The target is an HTH cro/C1-type domain-containing protein.

Target sequence: MSERLANSLKDERARLNLTQADLATLVGVSRKTINTVENEVFVPSALLALKLAAALGKPVEAVFRVEYG

Starting nanobody (VHH), numbered sequentially along the chain: QVQLVESGGGLVQPGGSLRLSCAASGFTISSNLMTWVRQAPGKGPEWIAVIFSSGKTARTDSTKGRFTISRDNAKNTLYLQMTSLKPEDTALYYCAKGLLLASEGDYRGPGTQVTVSS

A model of the two together, with the target as the first chain:
């Protein structure tokens, strides 16, 4: 069973005209952290995922999904 | 000592406009991320607009472009221009320094009440 945490971070931050650096500033992490989460290199903590969703004005399940491959 | 004091709230009819002000002291607003946040009774806080140190702004789409953040660096003052106000905009409005999602180092004012009612 191959599972991953897919996300809509790129599309959601573009909707708000935010760069990765801007979103990083909003949630208090490095730009690299945003980049690695967005590109599925790093699986965020529940706390970080909730902060990201709140910054994007969306419920967490609208931003992150479990996908099976 | 960091201090933020909001003003300009009040009672307004639907369709009306208000300009909120936030006087900052103890730090320079142009060197910081500054944010407007609102909280309606019984609800969690909702950020509505930010201005980055660069001067770039962003806003949540829940206000549908009706609210504009700005600053006057010479007066060290943050503004929120609100137009086409609706009853659902009724809330206590705060300005904030820094990251609202982290408690460490963040500051907010006591807020100014905006009430939209006919």
């Amino acid at each position: 069973m191959s599972e991953r945490l897919a996300n809509s971070l790129k599309d959601e931050r573009a909707r708000l005209n935010l760069t990765q650096a801007d979103l990083a500033t909003l949630v208090g992490v490095s730009r690299k952290t945003i980049n690695t989460v967005e590109n599925e290199v790093f699986v965020p903590s529940a706390l970080l995922a909730l902060k990201l969703a709140a910054a994007l004005g969306k419920p967490v399940e609208a931003v992150f999904r479990v996908e099976y491959g | 000592q960091v201090q933020l004091v909001e003003s300009g709230g009040g009672l307004v009819q639907p369709g009306g406009s208000l300009r909120l002000s936030c006087a900052a002291s103890g730090f320079t607003i142009s060197s910081n991320l500054m944010t407007w946040v609102r909280q309606a009774p019984g609800k969690g806080p909702e950020w509505i607009a930010v201005i980055f140190s660069s001067g770039k702004t962003a806003r949540t789409d829940s206000t549908k472009g009706r609210f504009t953040i700005s600053r006057d660096n010479a007066k060290n003052t943050l503004y929120l221009q609100m137009t086409s106000l609706k009853p659902e905009d009724t809330a206590l409005y705060y300005c904030a320094k820094g990251l609202l999602l982290a408690s460490e180092g963040d500051y907010r004012g006591p807020g100014t009440q905006v009430t939209v009612s006919s």

All structures and binding outcomes described here are computed predictions, not measurements.

The first variant carries L99S in the binder's CDR3, and predicted binding is up relative to the starting sequence. Leu99 rests against target Leu26 and Gly28, whereas Ser99 keeps the Leu26 contact and hydrogen-bonds to that residue's backbone. Nearby, binder Leu101 gains a backbone hydrogen bond to target Lys51 and contacts with Ala54 and Ala55. A small polar side chain probably lets the loop settle more closely. This variant becomes the parent sequence.

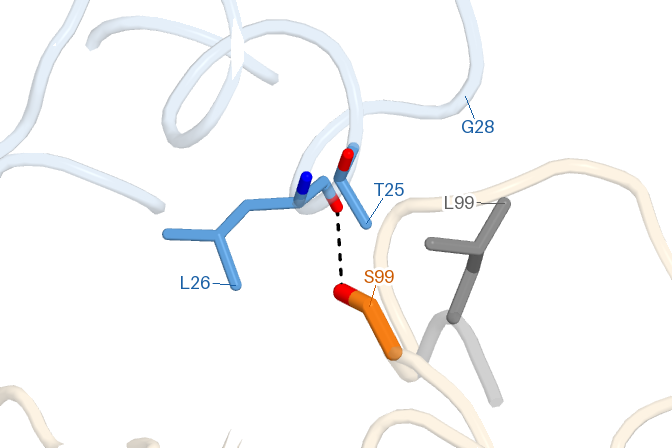
L99S, with the old side chain in gray, the new one in orange, and target Thr25, Leu26 and Gly28 in blue. Here and below, any dashes link polar atoms that lie close in one sampled model; the text follows the consensus of the predictions, so the two can differ.

With S99D, the predicted interaction is undermined. Asp99 touches target Val27 in place of Leu26, and binder Leu101 loses its hydrogen bond to target Lys51 and its contacts with Val27 and Ala55. Unlike a hydroxyl, a charged carboxylate cannot donate a hydrogen bond to a backbone carbonyl, which may explain the loss of the bond to Leu26. Ser99 is retained.

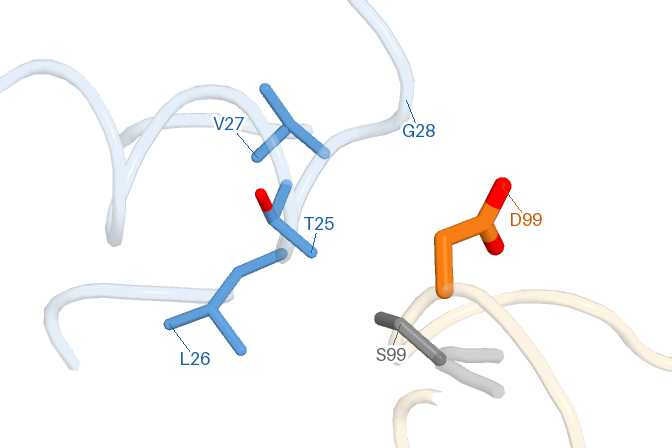
S99D, shown with target Thr25, Leu26, Val27 and Gly28.

The next replacement is F52L in CDR2, and predicted affinity worsens sharply. Binder Phe52 spans target Leu18, Asp22 and Thr25, but Leu52 reaches only Asp22. In CDR3, Ser99 loses its packing against target Leu26 and Leu101 its hydrogen bond to Lys51. Hydrophobicity alone seems insufficient here without the broad face of a ring. Phe52 stays.

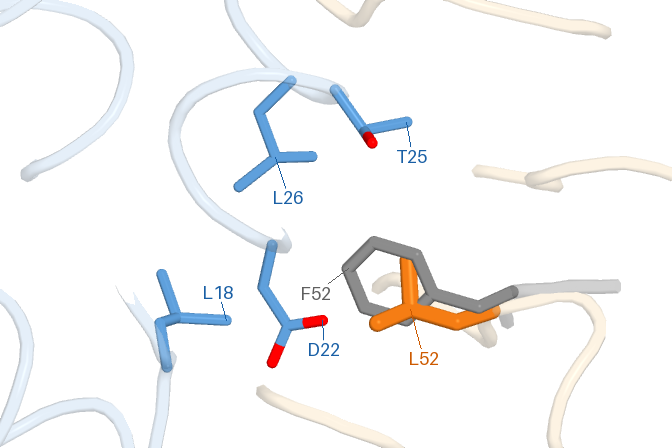
F52L beside target Leu18, Asp22, Thr25 and Leu26.

Swapped into the parent sequence, S99T does not appreciably alter predicted binding. Like serine, Thr99 lies against target Leu26 and hydrogen-bonds to its backbone. The shared hydroxyl appears to be the useful feature, with the extra methyl group simply accommodated. The parent sequence keeps serine.

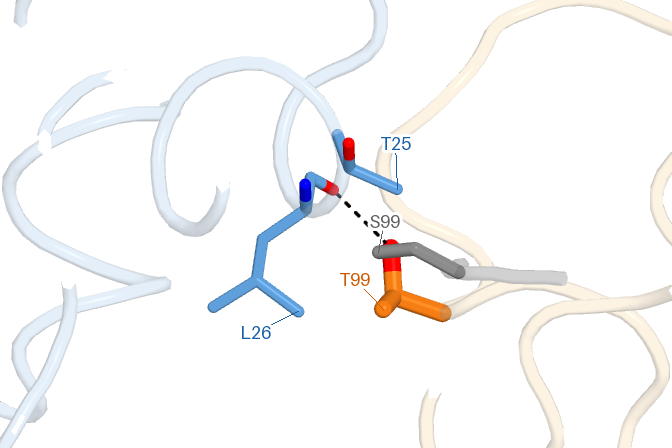
S99T next to target Thr25 and Leu26.

L33Y in the binder's CDR1 leaves predicted binding about level with the parent sequence. Tyr33 preserves the leucine's contacts with target Thr25 and Leu26 and adds a hydrogen bond to the Thr25 backbone, while binder Ala58 meets target Leu18. These additions bring no clear advantage, perhaps because the new bond only replaces one to water. The replacement is not carried forward.

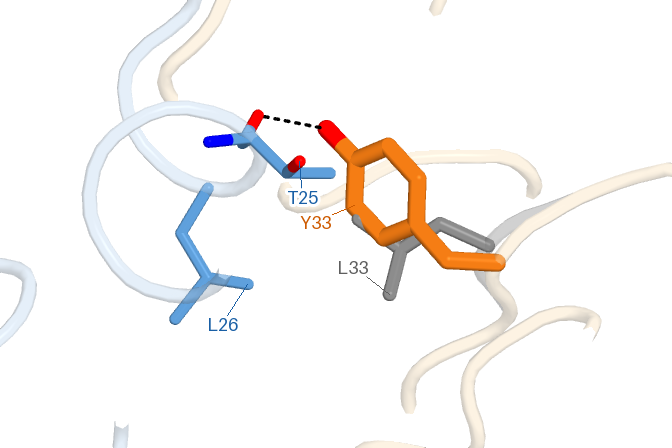
L33Y, shown with target Thr25 and Leu26.

As a result of A102P in CDR3, the modelled interaction is weakened. Ala102 only grazes target Leu26, Val27, Gly28 and Lys51, and Pro102 makes no lasting contact. Binder Leu100 gains a main-chain hydrogen bond with target Leu26 and packing against Leu26 and Ala55, but Ser99 loses its hold on Leu26 and Phe52 parts from Leu18. Proline's constrained backbone probably reshapes the loop unfavorably. Ala102 is kept.

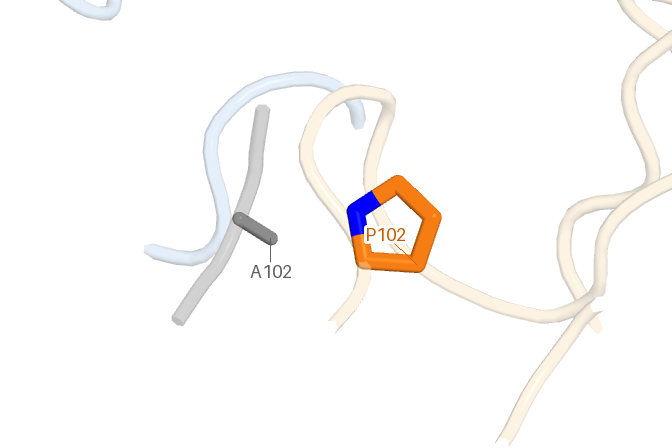
A102P, with the old binder laid onto the new pose and no target residue close enough to be drawn.

For the F52V variant, predicted affinity is much worse. No reliable bound arrangement emerges, so there are no new contacts to compare with those of Phe52 at target Leu18, Asp22 and Thr25. A short, branched valine presumably cannot cover this patch, in line with the leucine result. The parent sequence is unchanged.

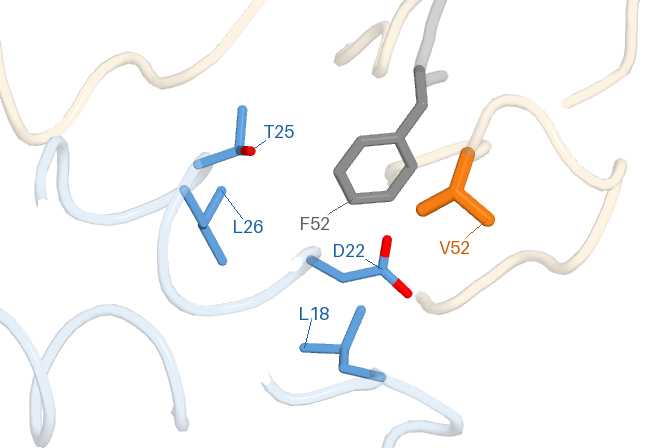
F52V, shown with target Leu18, Asp22, Thr25 and Leu26.

Introduced into CDR2 of the parent sequence, A58F severely impairs predicted binding. Ala58 sits at the fringe of target Leu16 and Leu18, and the much larger Phe58 merely brushes Leu16. Binder Leu101 also loses contact with target Val27. The ring may be hard to accommodate, but these small contact changes do not explain so large a drop. Ala58 stays.

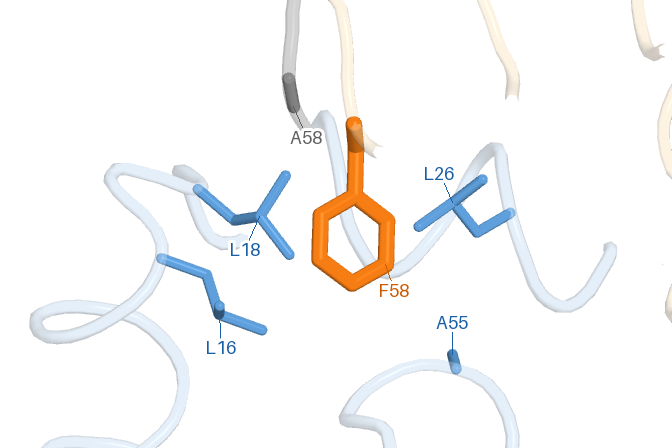
A58F among target Leu16, Leu18, Leu26 and Ala55.

V50F in the binder's CDR2 raises predicted binding above that of the parent sequence. Both Val50 and Phe50 lie against target Leu26. Elsewhere, framework Trp47 gains contact with target Leu16, while binder Leu101 loses contact with Val27. The larger ring plausibly fills the space beside the nonpolar Leu26 side chain more completely. Phe50 joins Ser99 in the parent sequence.

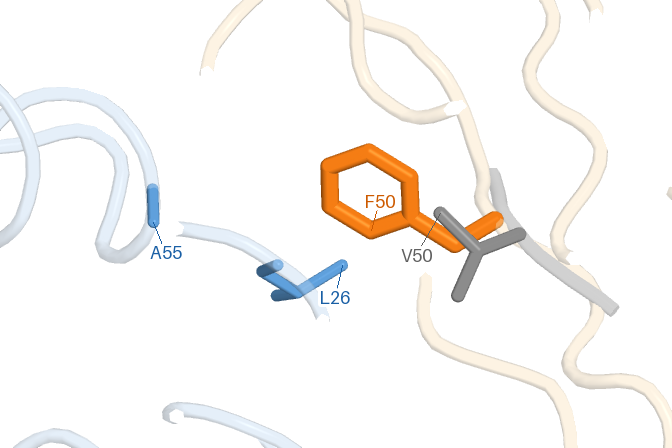
V50F beside target Leu26 and Ala55.

Owing to K56F in CDR2, the predicted interaction is undermined. Lys56 forms a salt bridge with target Asp22 and a hydrogen bond to the backbone of Asn17, touching both residues. Phe56 can form neither bond and only leans on Asn17. Binder Trp47 loses packing with target Leu16 and Ala55 and its hydrogen bond to Ala54. New packing of binder Trp47, Ala58 and Leu101 against target Ala54, Leu18 and Lys51, respectively, apparently fails to compensate. Lys56 is retained.

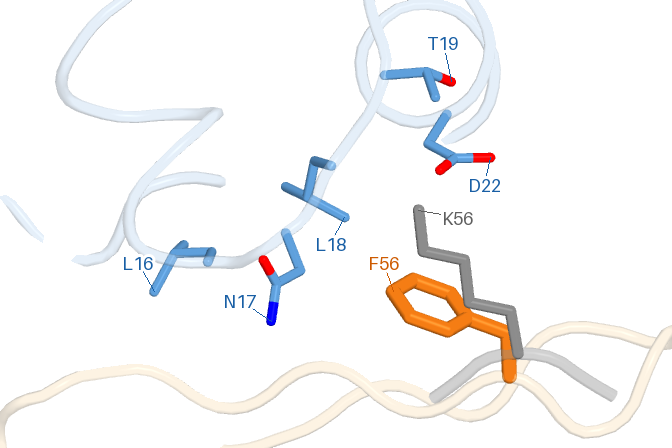
K56F, shown with target Leu16, Asn17, Leu18, Thr19 and Asp22.

The next variant carries S99R, and computed affinity falls steeply. Arg99 touches target Leu26 and Val27 but lacks serine's hydrogen bond. Binder Leu101 loses its bond to target Lys51 and its packing with Ala54 and Ala55, although Phe50 gains contact with target Leu18 and Leu100 with Ala55. The long, charged side chain probably keeps CDR3 from seating closely. Ser99 stays.

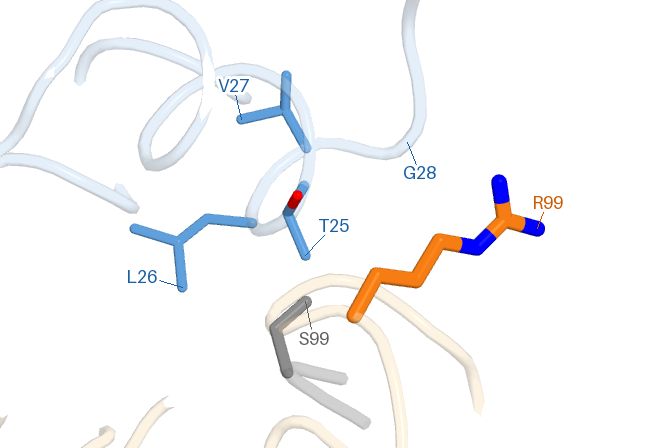
S99R near target Thr25, Leu26, Val27 and Gly28.

Placed in the parent sequence, F52W leaves predicted binding essentially unaltered. Trp52 keeps the contacts with target Leu18, Asp22 and Leu26, though not Thr25, so another large aromatic ring appears acceptable. Binder Thr60 now reaches target Leu56 and Gly57. Binder Trp47 changes contacts just as in the K56F variant, which hints that the penalty there arises from losing the lysine's own bonds. Phe52 is kept.

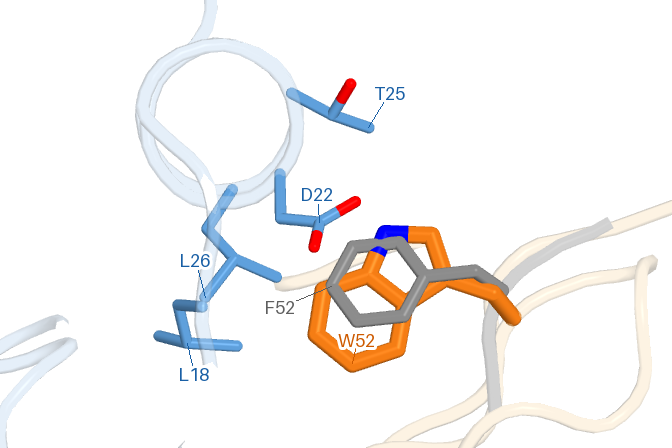
F52W against target Leu18, Asp22, Thr25 and Leu26.

With F52N and A102M together on the binder, predicted binding is far below that of the parent sequence. Asn52 hydrogen-bonds to target Asp22 but gives up the ring's packing, and Met102 finds no stable partner where alanine made glancing contact. The binder repositions: Phe50 meets target Leu18 and Asp22 and Leu101 meets Lys51, while Leu33 leaves target Leu26 and Trp47 loses Leu16 and its bond to Ala54. Earlier variants make position 52 the likelier cause, but the two effects are not separated. Neither replacement is kept.

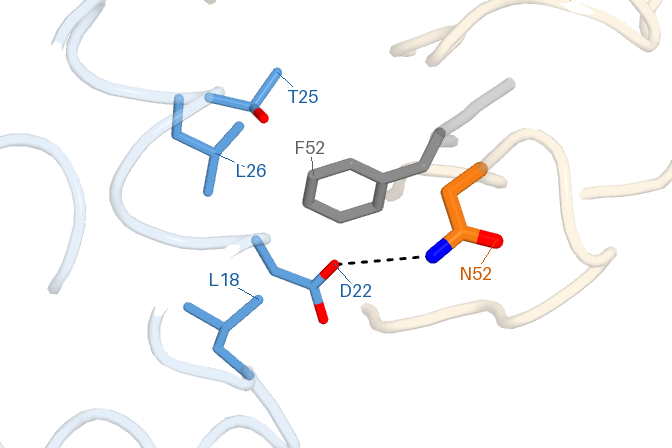
F52N, shown with target Leu18, Asp22, Thr25 and Leu26.

With R59Y in CDR2 and L101I in CDR3 combined, the predicted interaction is reinforced. Tyr59, like Arg59, only skims target Leu16. Ile101 retains contact with target Ala54 and Ala55 and exchanges the backbone hydrogen bond to Lys51 for packing against Lys51 and Val27. Binder Ala102 also gains a main-chain hydrogen bond with target Leu26. The contacts suggest a better-fitting CDR3, although neither replacement can be credited alone. Both enter the parent sequence.

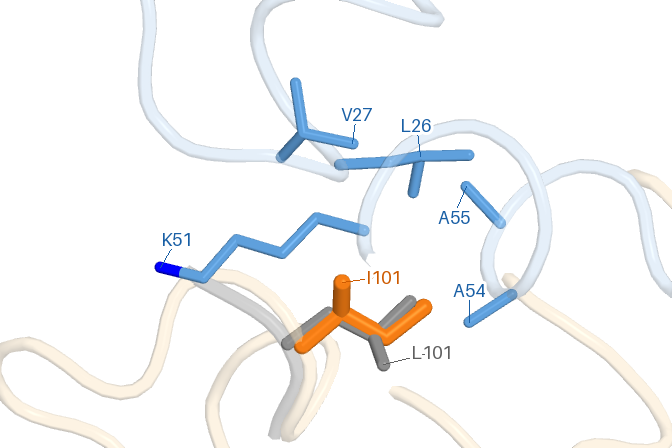
L101I among target Leu26, Val27, Lys51, Ala54 and Ala55.

In the F52H variant, predicted affinity worsens greatly. Where Phe52 covers target Leu18, Asp22, Thr25 and Leu26, His52 scarcely reaches Asp22. The binder moves, bringing Trp47 and Phe50 against target Leu18 and Trp47 against Leu26. Binder Leu33 loses target Leu26, and Trp47 loses Leu16 and its bond to Ala54. Although aromatic, histidine is probably too small and polar for this patch. Phe52 remains.

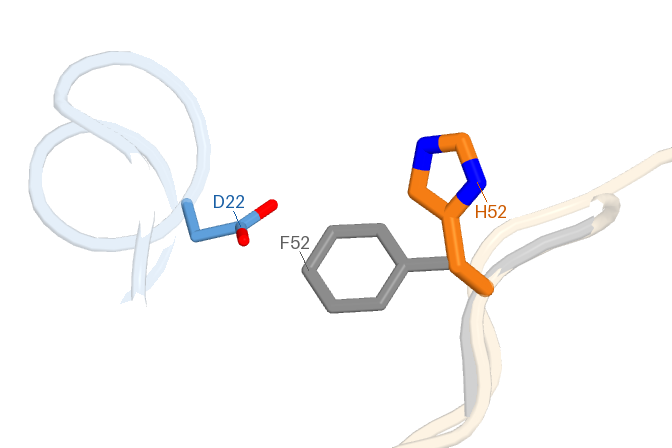
F52H near target Asp22, with the old binder laid onto the new pose.

Swapped into the updated parent sequence, S99R again strongly impairs predicted binding. Arg99 lies along target Leu26, Val27 and Gly28 without serine's hydrogen bond. Binder Ile101 and Ala102 both lose contact with target Val27, and the main-chain bond between Ala102 and target Leu26 disappears. In both backgrounds, arginine seems to extend its own reach at the expense of its CDR3 neighbors. Ser99 is retained.

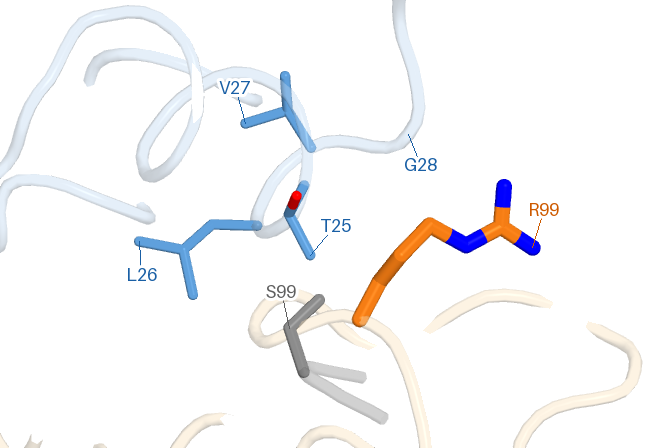
S99R, shown with target Thr25, Leu26, Val27 and Gly28.

I101V on the binder lowers predicted binding relative to the parent sequence. Val101 touches the same target residues as Ile101, namely Val27, Lys51, Ala54 and Ala55, so the identity of its partners does not explain the result. Being one carbon smaller, valine may fill the space between them less snugly. Ile101 is kept.

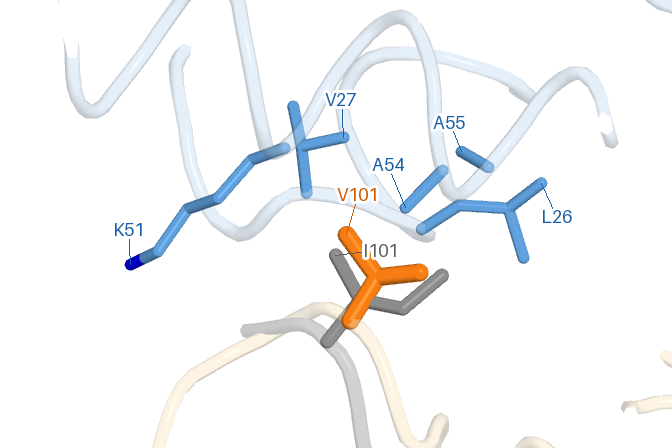
I101V among target Leu26, Val27, Lys51, Ala54 and Ala55.

The best design overall carries V50F, R59Y, L99S and L101I. Its predicted binding is far better than that of the starting nanobody, and its interface is modelled with confidence.

Final sequence: QVQLVESGGGLVQPGGSLRLSCAASGFTISSNLMTWVRQAPGKGPEWIAFIFSSGKTAYTDSTKGRFTISRDNAKNTLYLQMTSLKPEDTALYYCAKGSLIASEGDYRGPGTQVTVSS

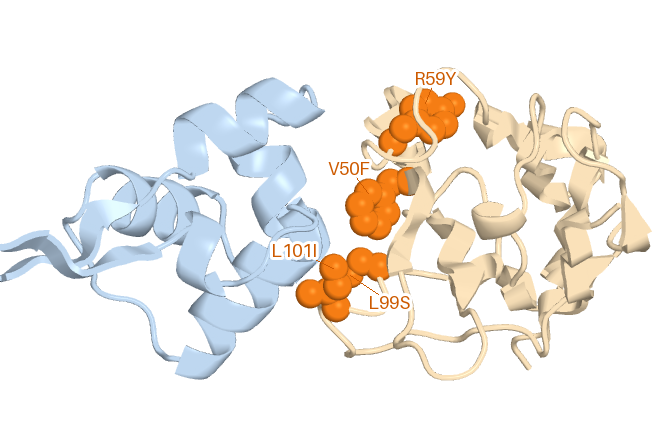
The whole final complex, with the target in pale blue, the binder in pale orange, and the side chains that differ from the start as orange spheres.

Against this target, the predictions favor a binder that surrounds the Leu26 side chain with nonpolar groups and hydrogen-bonds to its backbone. Binder Leu33, Phe50 and Phe52 supply the nonpolar cover. Position 33 tolerates tyrosine, and position 50 prefers phenylalanine to valine. Position 52 calls for a large aromatic ring, phenylalanine or tryptophan, that also extends over target Leu18 and Asp22.

In CDR3, the favored arrangement has serine or threonine at position 99 and the main chain of Ala102 bonding to target Leu26, with Ile101 set among target Val27, Lys51, Ala54 and Ala55. Isoleucine is preferred to valine there, while its advantage over leucine is seen only together with Tyr59. Binder Lys56 is favored opposite target Asp22 and Asn17. Framework Trp47, against target Leu16, Ala54 and Ala55, and Asp61, in a salt bridge with target Arg15, complete the modelled interface, although neither is tested by replacement.

The predictions disfavor smaller or polar side chains at binder position 52, aspartate or arginine at 99, phenylalanine at 56 or 58, and proline at 102. Several of these create new contacts while disturbing existing ones, so a replacement is best judged by its effect on the whole interface.